Researcher: The target is a DUF3168 domain-containing protein from Bacillota, and the binder is an 89-residue minibinder.

Target sequence: MIDINAEAEKSLGDVKCKAVFQYPKNFNNLPIISYYTVTECGGFYADNGESIQDGHIQIDIWAEIPKECSDLAAEVNEVMTKDSWVREMSMDVPENDKKIYHKTMRFQKYFTL

Starting binder: HMSEEEQYKRLVRQFRVLKRQIRKAIRKGKEDPDNSEREFRRAERLDALVMKQVKESGVKSKLKKHMKDADKLKKKLEKAKKAAKKARQ

Here is the predicted structure of the unmutated complex.
């Protein structure tokens, strides 16, 4: 079984921003990125042999400046697409703290087992 | 350590998944052209992955029929992509 979180971390290695698993411990040092596997209904498991895994990952971006947030999203999209991920969605997420801009993205990739 | 028989069976299953995904993408292109690009891309990425596995295997010659079947579906996929693009205009 492929570690989807580890694969996402590898793909994000070229992004010039700190990337943490699941959720940042605090927001004192922005920008920051998180990544984690999304549980989905309908993963690809062949009945008699798991030969292909359908991985889904969520990436969240937080920044203090709108342009910085959008530039990081473009960079994330570029590195993930280069590494054969398919973007499933991208959405700005409102934050109660008006000094924080938040974007969420989801990507899908097939892996051979 | 995987034998040639095991490699063959594994790749046949991968072709089955690939064919299913290509057919799904073709159907999505017809039913919902505005939201089909993601499914085309998923099918294309899966095709590239399966073909890489075939190239790296010791059983490529045993998979000629499966490759031909997939090739036919890829041609239909390209037609579906063009049709969906026209439908969005």
């Amino acid at each position: 079984m492929i570690d989807i979180n580890a694969e996402a971390e590898k793909s994000l290695g070229d992004v010039k921003c700190k990337a943490v698993f699941q959720y940042p411990k605090n927001f004192n040092n922005l920008p920051i990125i998180s990544y984690y596997t999304v549980t989905e209904c309908g993963g690809f498991y062949a009945d008699n042999g798991e030969s292909i895994q359908d991985g889904h990952i969520q990436i969240d971006i937080w920044a203090e400046i709108p342009k910085e947030c959008s530039d990081l999203a473009a960079e994330v999209n570029e590195v993930m697409t280069k590494d054969s991920w398919v973007r499933e969605m991208s959405m700005d997420v409102p934050e109660n703290d008006k000094k924080i801009y938040h974007k969420t993205m989801r990507f899908q990739k097939y892996f051979t087992l | 350590h995987m034998s040639e028989e095991e490699q063959y069976k594994r790749l046949v299953r991968q072709f089955r998944v690939l064919k299913r995904q290509i057919r799904k993408a073709i159907r999505k292109g017809k039913e919902d052209p505005d939201n089909s690009e993601r499914e085309f891309r998923r099918a294309e990425r899966l095709d590239a992955l399966v073909m890489k596995q075939v190239k790296e295997s010791g059983v490529k010659s045993k998979l000629k029929k499966h490759m031909k079947d997939a090739d036919k579906l890829k041609k239909k996929l390209e037609k579906a992509k063009k049709a969906a693009k026209k439908a969005r205009q």

Where does the binder sit?

Modeller: Its first two helices lie against target strands carrying I52, V86, E88, Q108, Y110, F111 and T112, and reach the neighbouring loops. All structures and outcomes here come from computation, and none reflects a measured affinity.

Researcher: Each mutant is compared with the parent sequence, meaning the best design so far. What does V17F in helix 1 do?

Modeller: The modelled interface improves, and this mutant becomes the parent sequence. Valine touches target F44 and I52, whereas phenylalanine rests against target I52 and Y110. The larger ring plausibly covers this nonpolar patch better, even though binder Q21 loses its hydrogen bond to target Y110.

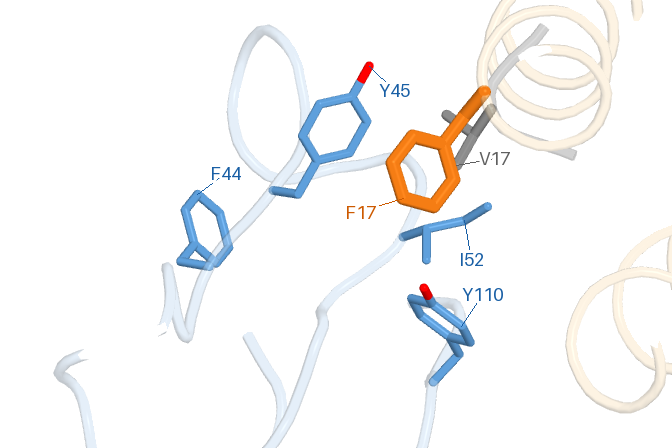
V17F near target F44, I52 and Y110, with the old side chain gray, the new one orange and target residues blue. In every panel, a dashed line is a polar contact in that particular model; the description keeps to bonds found in a majority of the models.

Researcher: What about Q53F, in binder helix 2?

Modeller: The modelled interaction gets much weaker, so glutamine stays. It lies against target T112 and hydrogen-bonds to it. Phenylalanine cannot make that bond and may be too bulky, but the mutant has no reliable placement from which to read new contacts.

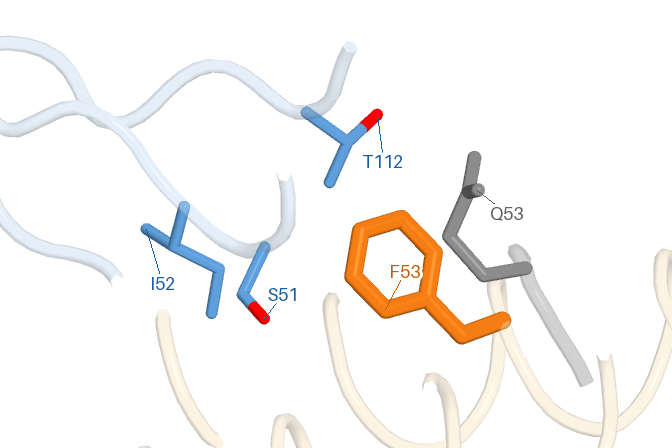
Q53F laid onto the parent's pose, beside target S51, I52 and T112.

Researcher: And R10F together with F17D, both in helix 1?

Modeller: The modelled interface deteriorates sharply, and neither change is kept. In the parent sequence, R10 hydrogen-bonds to the backbone of target L113, while F17 covers target I52 and Y110. The mutant cannot be positioned with confidence. Removing a hydrogen-bond donor or putting a charge on a nonpolar patch could each be responsible.

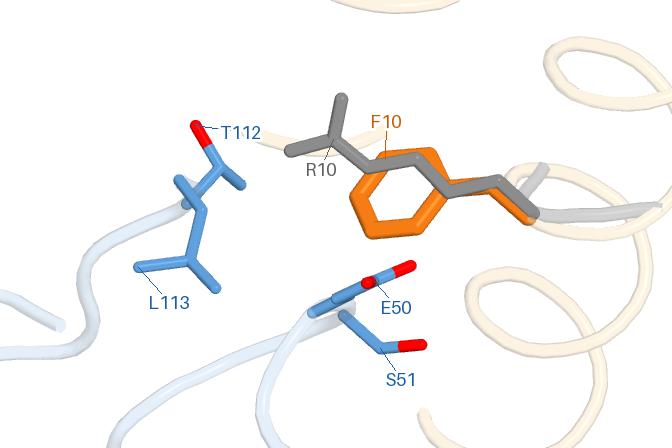
R10F laid onto the parent's pose, near target S51, T112 and L113.

Researcher: How does F17L fare?

Modeller: It weakens the modelled interaction, so F17 remains. Leucine keeps the contact with target I52 but not Y110. Binder Q21 regains its hydrogen bond to target Y110, and binder R45 bonds to the backbone of target T81, but these apparently do not make up for the ring here.

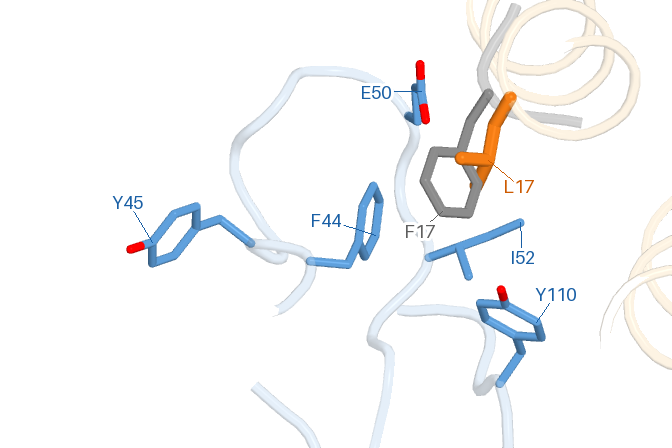
F17L with target F44, I52 and Y110.

Researcher: What happens with L49Y in helix 2?

Modeller: The modelled interface deteriorates, and leucine is retained. L49 nestles against target Y110, F111 and T112. Tyrosine touches target I52 and Y110 and hydrogen-bonds to T112, but the binder shifts. Although new contacts form elsewhere, binder F17 leaves target Y110, and binder R41 and R42 leave target V86. The larger side chain seems to fit only at the expense of other packing.

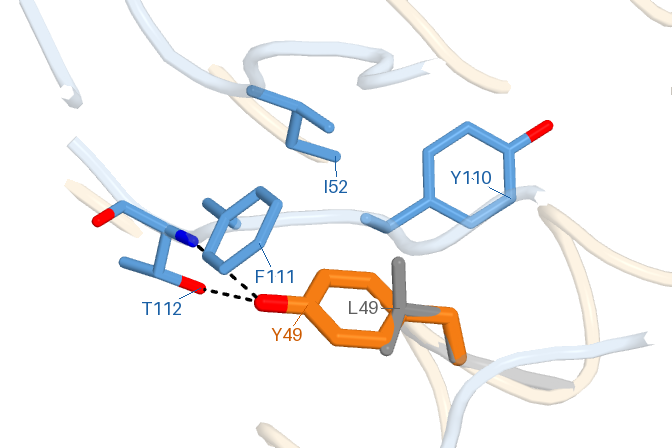
L49Y with the old binder laid onto the new pose, beside target I52, Y110, F111 and T112.

Researcher: What does F17R give?

Modeller: A far weaker modelled interaction, so the parent sequence stands. The ring's contacts with target I52 and Y110 have no dependable counterpart, because the mutant's pose is uncertain. A charged group probably suits this patch poorly.

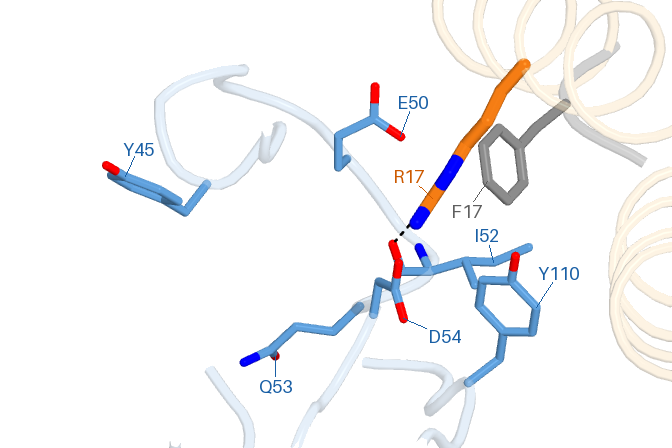
F17R near target E50, I52, D54 and Y110.

Researcher: Suppose Q14Y in helix 1 comes with R42L in helix 2?

Modeller: The modelled interface deteriorates greatly, and both are dropped. Q14 touches target I52, and tyrosine extends that to S51 and T112. Leucine keeps R42's contacts with target V86 and Q108 and adds Y110, but gives up the salt bridge to target E88. Losing that charge pair may outweigh the added packing, although the tyrosine could also be at fault.

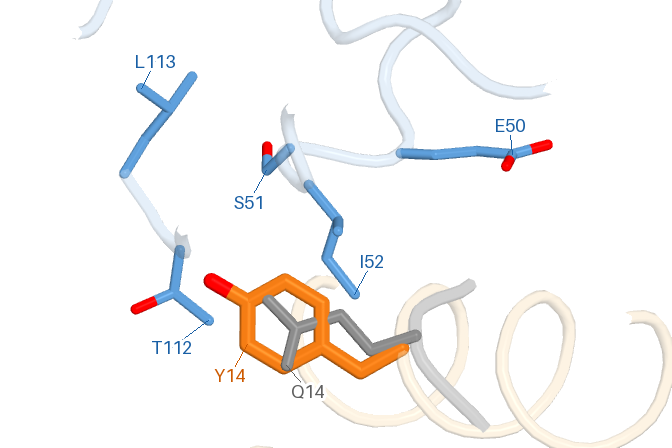
Q14Y beside target S51, I52 and T112.

Researcher: How about Q53N on the binder?

Modeller: The modelled interaction gets stronger, and N53 joins F17 in the parent sequence. Like glutamine, asparagine touches target T112 and hydrogen-bonds to it. Elsewhere, binder R45 gains a bond to the backbone of target T81, while binder L46 and L49 lose contact with target I52 and T112, respectively. A shorter amide may be easier to hold in place, but the contacts alone do not explain the gain.

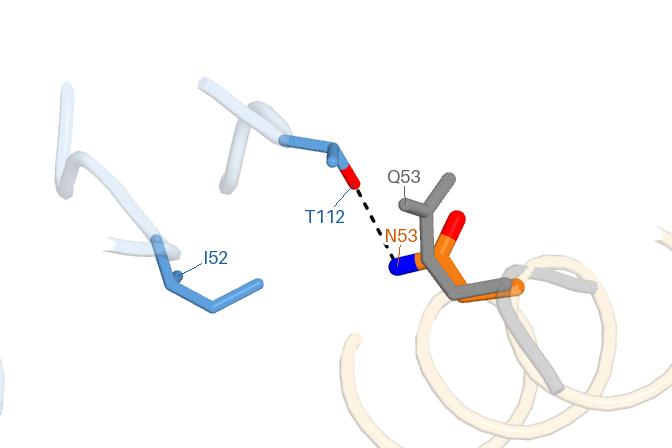
Q53N with target I52 and T112.

Researcher: And R45I in helix 2?

Modeller: The modelled interface is essentially unchanged, and the change is not adopted. Isoleucine touches target S84 as arginine does, but cannot bond to the backbone of target T81. Binder R38 gains contact with target V86 and binder R42 bonds to target Q108, while binder L49 leaves target F111. The backbone bond appears replaceable.

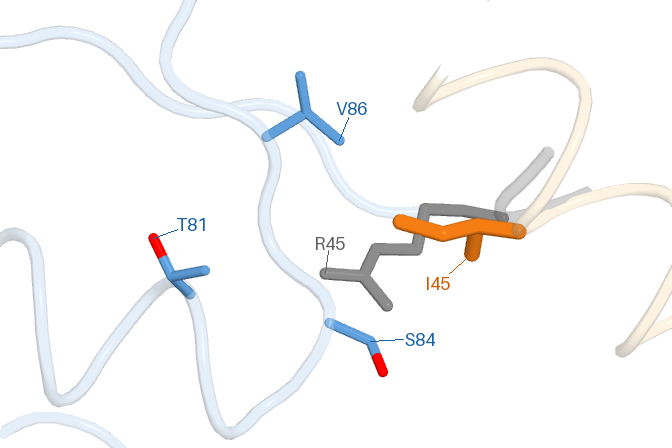
R45I near target T81, S84 and V86.

Researcher: What does F17L do with N53 in place?

Modeller: The modelled interaction holds about level, so F17 stays. Leucine touches target A46 and I52 instead of I52 and Y110, and binder Q21 again bonds to target Y110. The cost of this change seems to depend on the surrounding sequence.

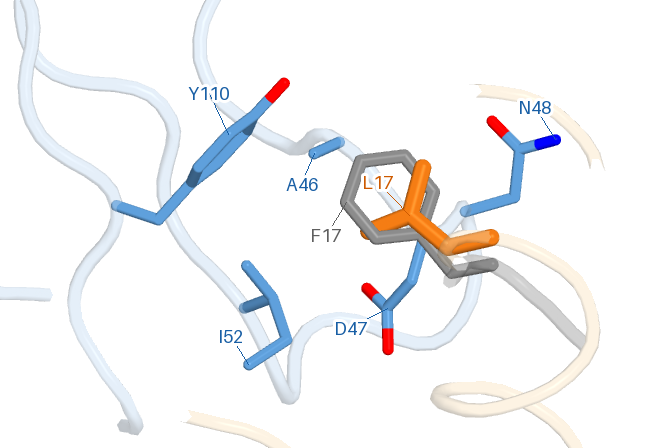
F17L beside target A46, I52 and Y110.

Researcher: What about R38I with L49N, both in helix 2?

Modeller: Together they make the modelled interaction much weaker, and neither is carried forward. Isoleucine touches target E88, as R38 does. Asparagine trades L49's packing against target Y110 and F111 for hydrogen bonds to the Y110 backbone and to T112, which it also touches. Lost hydrophobic contact is a likely cause, since new hydrogen bonds must repay the cost of shedding water, but neither change is tested alone.

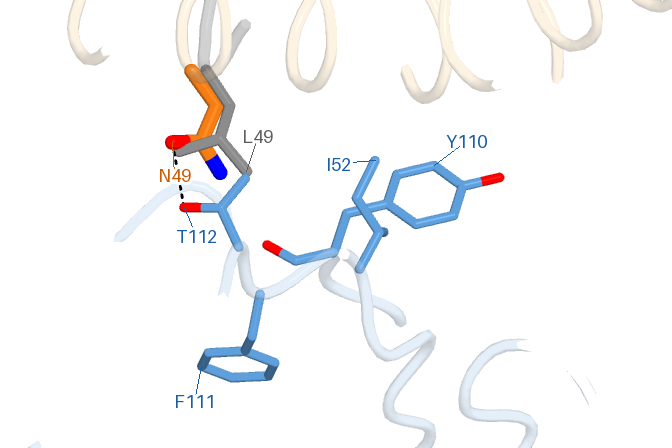
L49N among target I52, Y110, F111 and T112.

Researcher: And R41F with R42N, neighbours on that helix?

Modeller: The modelled interface deteriorates severely, so both arginines stay. Phenylalanine preserves R41's contact with target V86. Asparagine only grazes target Q108 and Y110, lacking R42's packing on V86 and its salt bridge to E88. Binder R45 also switches partners, and binder L49 leaves target Y110. Both mutants that replace R42 fare badly, which suggests it matters, though each carries a second change.

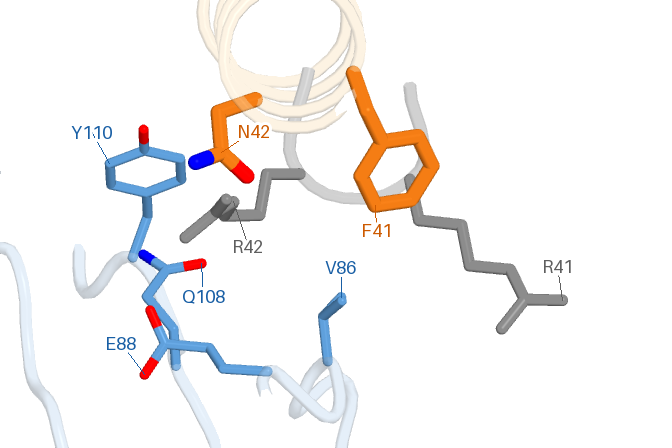
R42N and R41F with target V86, E88, Q108 and Y110.

Researcher: What comes of R38V with R45N, also in helix 2?

Modeller: The modelled interface improves, and both changes enter the parent sequence. Valine keeps R38's contact with target E88. R45 touches target S84 and bonds to the T81 backbone, whereas asparagine bonds to the backbone of target S84. Shorter side chains may lose less freedom on binding, but the credit cannot be divided between them.

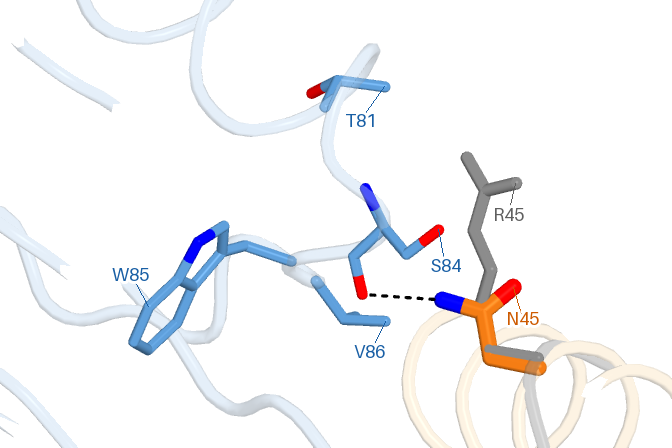
R45N near target T81, S84, W85 and V86.

Researcher: How does R20N in helix 1 compare?

Modeller: There is little difference in the modelled interaction, and R20 is kept. Arginine lies against target D47 and forms a salt bridge with it, while asparagine makes no lasting target contact. That bridge seems to contribute little, perhaps because water competes for both charges.

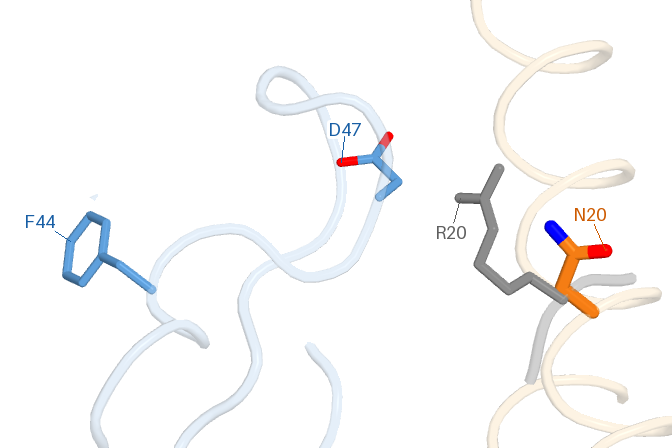
R20N with target F44 and D47.

Researcher: And R41M in helix 2?

Modeller: The modelled interface stays much as it is, and so the parent sequence stands. Methionine rests on target V86 just as arginine does, and binder L46 regains contact with target I52. This suggests that position 41 supplies packing more than charge.

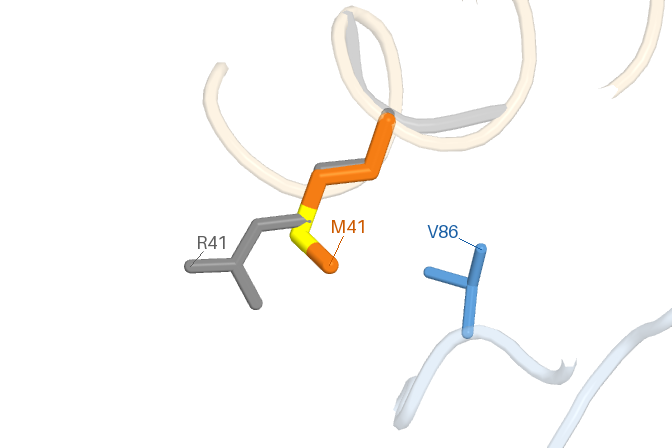
R41M beside target V86.

Researcher: What about R13Q in helix 1?

Modeller: It leaves the modelled interaction about the same and is not taken up. Arginine lies against target D47, whereas glutamine just brushes target N48 and G49. The arginine's contact therefore looks dispensable.

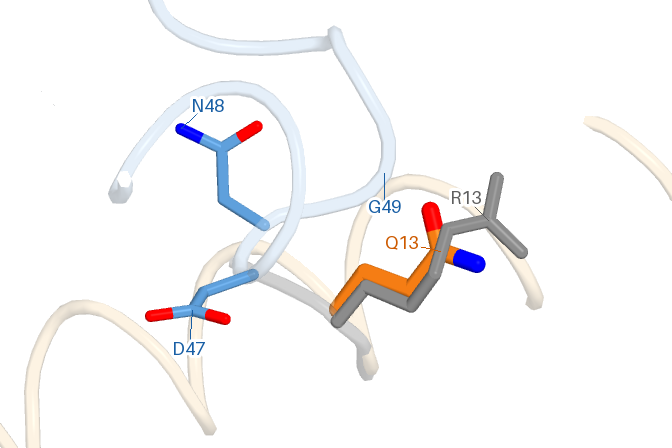
R13Q near target D47, N48 and G49.

Researcher: What does F17L do now that the binder also has V38 and N45?

Modeller: The modelled interface neither improves nor deteriorates appreciably, and F17 remains. Leucine touches target E50 and I52 in place of I52 and Y110. Binder R13 gains contact with target G49, binder Q14 moves its hydrogen bond from target S51 to the E50 backbone, and binder R10 loses its bond to target L113. These exchanges may roughly cancel.

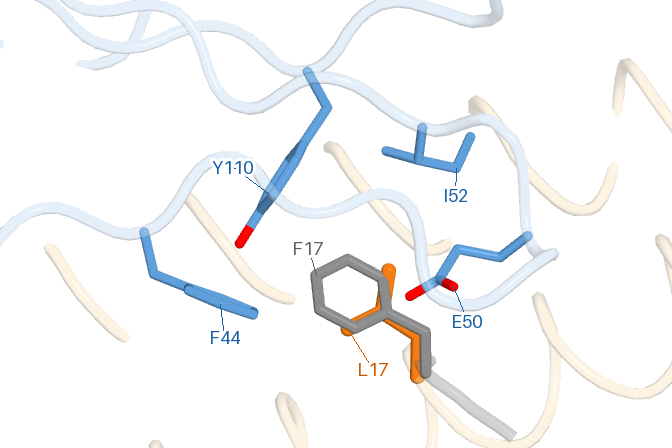
F17L with target F44, E50, I52 and Y110.

Researcher: Which design is best overall?

Modeller: The one carrying V17F, R38V, R45N and Q53N. Its modelled interface is far better than that of the starting binder and is predicted with confidence.

Final binder: HMSEEEQYKRLVRQFRFLKRQIRKAIRKGKEDPDNSEVEFRRAENLDALVMKNVKESGVKSKLKKHMKDADKLKKKLEKAKKAAKKARQ

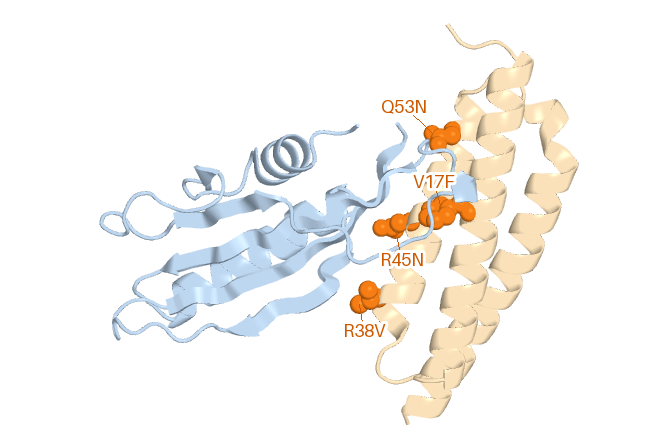
The final complex, with the target pale blue, the binder pale orange and side chains that differ from the start as orange spheres.

Researcher: So what does this target want from a binder?

Modeller: The predictions favor a nonpolar centre, with binder F17, L46 and L49 covering target I52, Y110 and F111. Phenylalanine is the most consistent choice at 17, though leucine matches it in the later backgrounds. Around that centre, they favor asparagine at 53 bonding to target T112, and probably arginine at 42 lying across target V86 and Q108 while pairing with E88. Valine at 38 and asparagine at 45 are favored as a pair. Binder R10 and Q14 add hydrogen bonds whose separate worth is untested, while positions 13, 20 and 41 each tolerate an uncharged replacement.

The predictions argue against a charge at binder position 17, phenylalanine at 53 and tyrosine at 49. Less certainly, because the evidence comes from paired changes, they also disfavor asparagine at 49 and the loss of R42.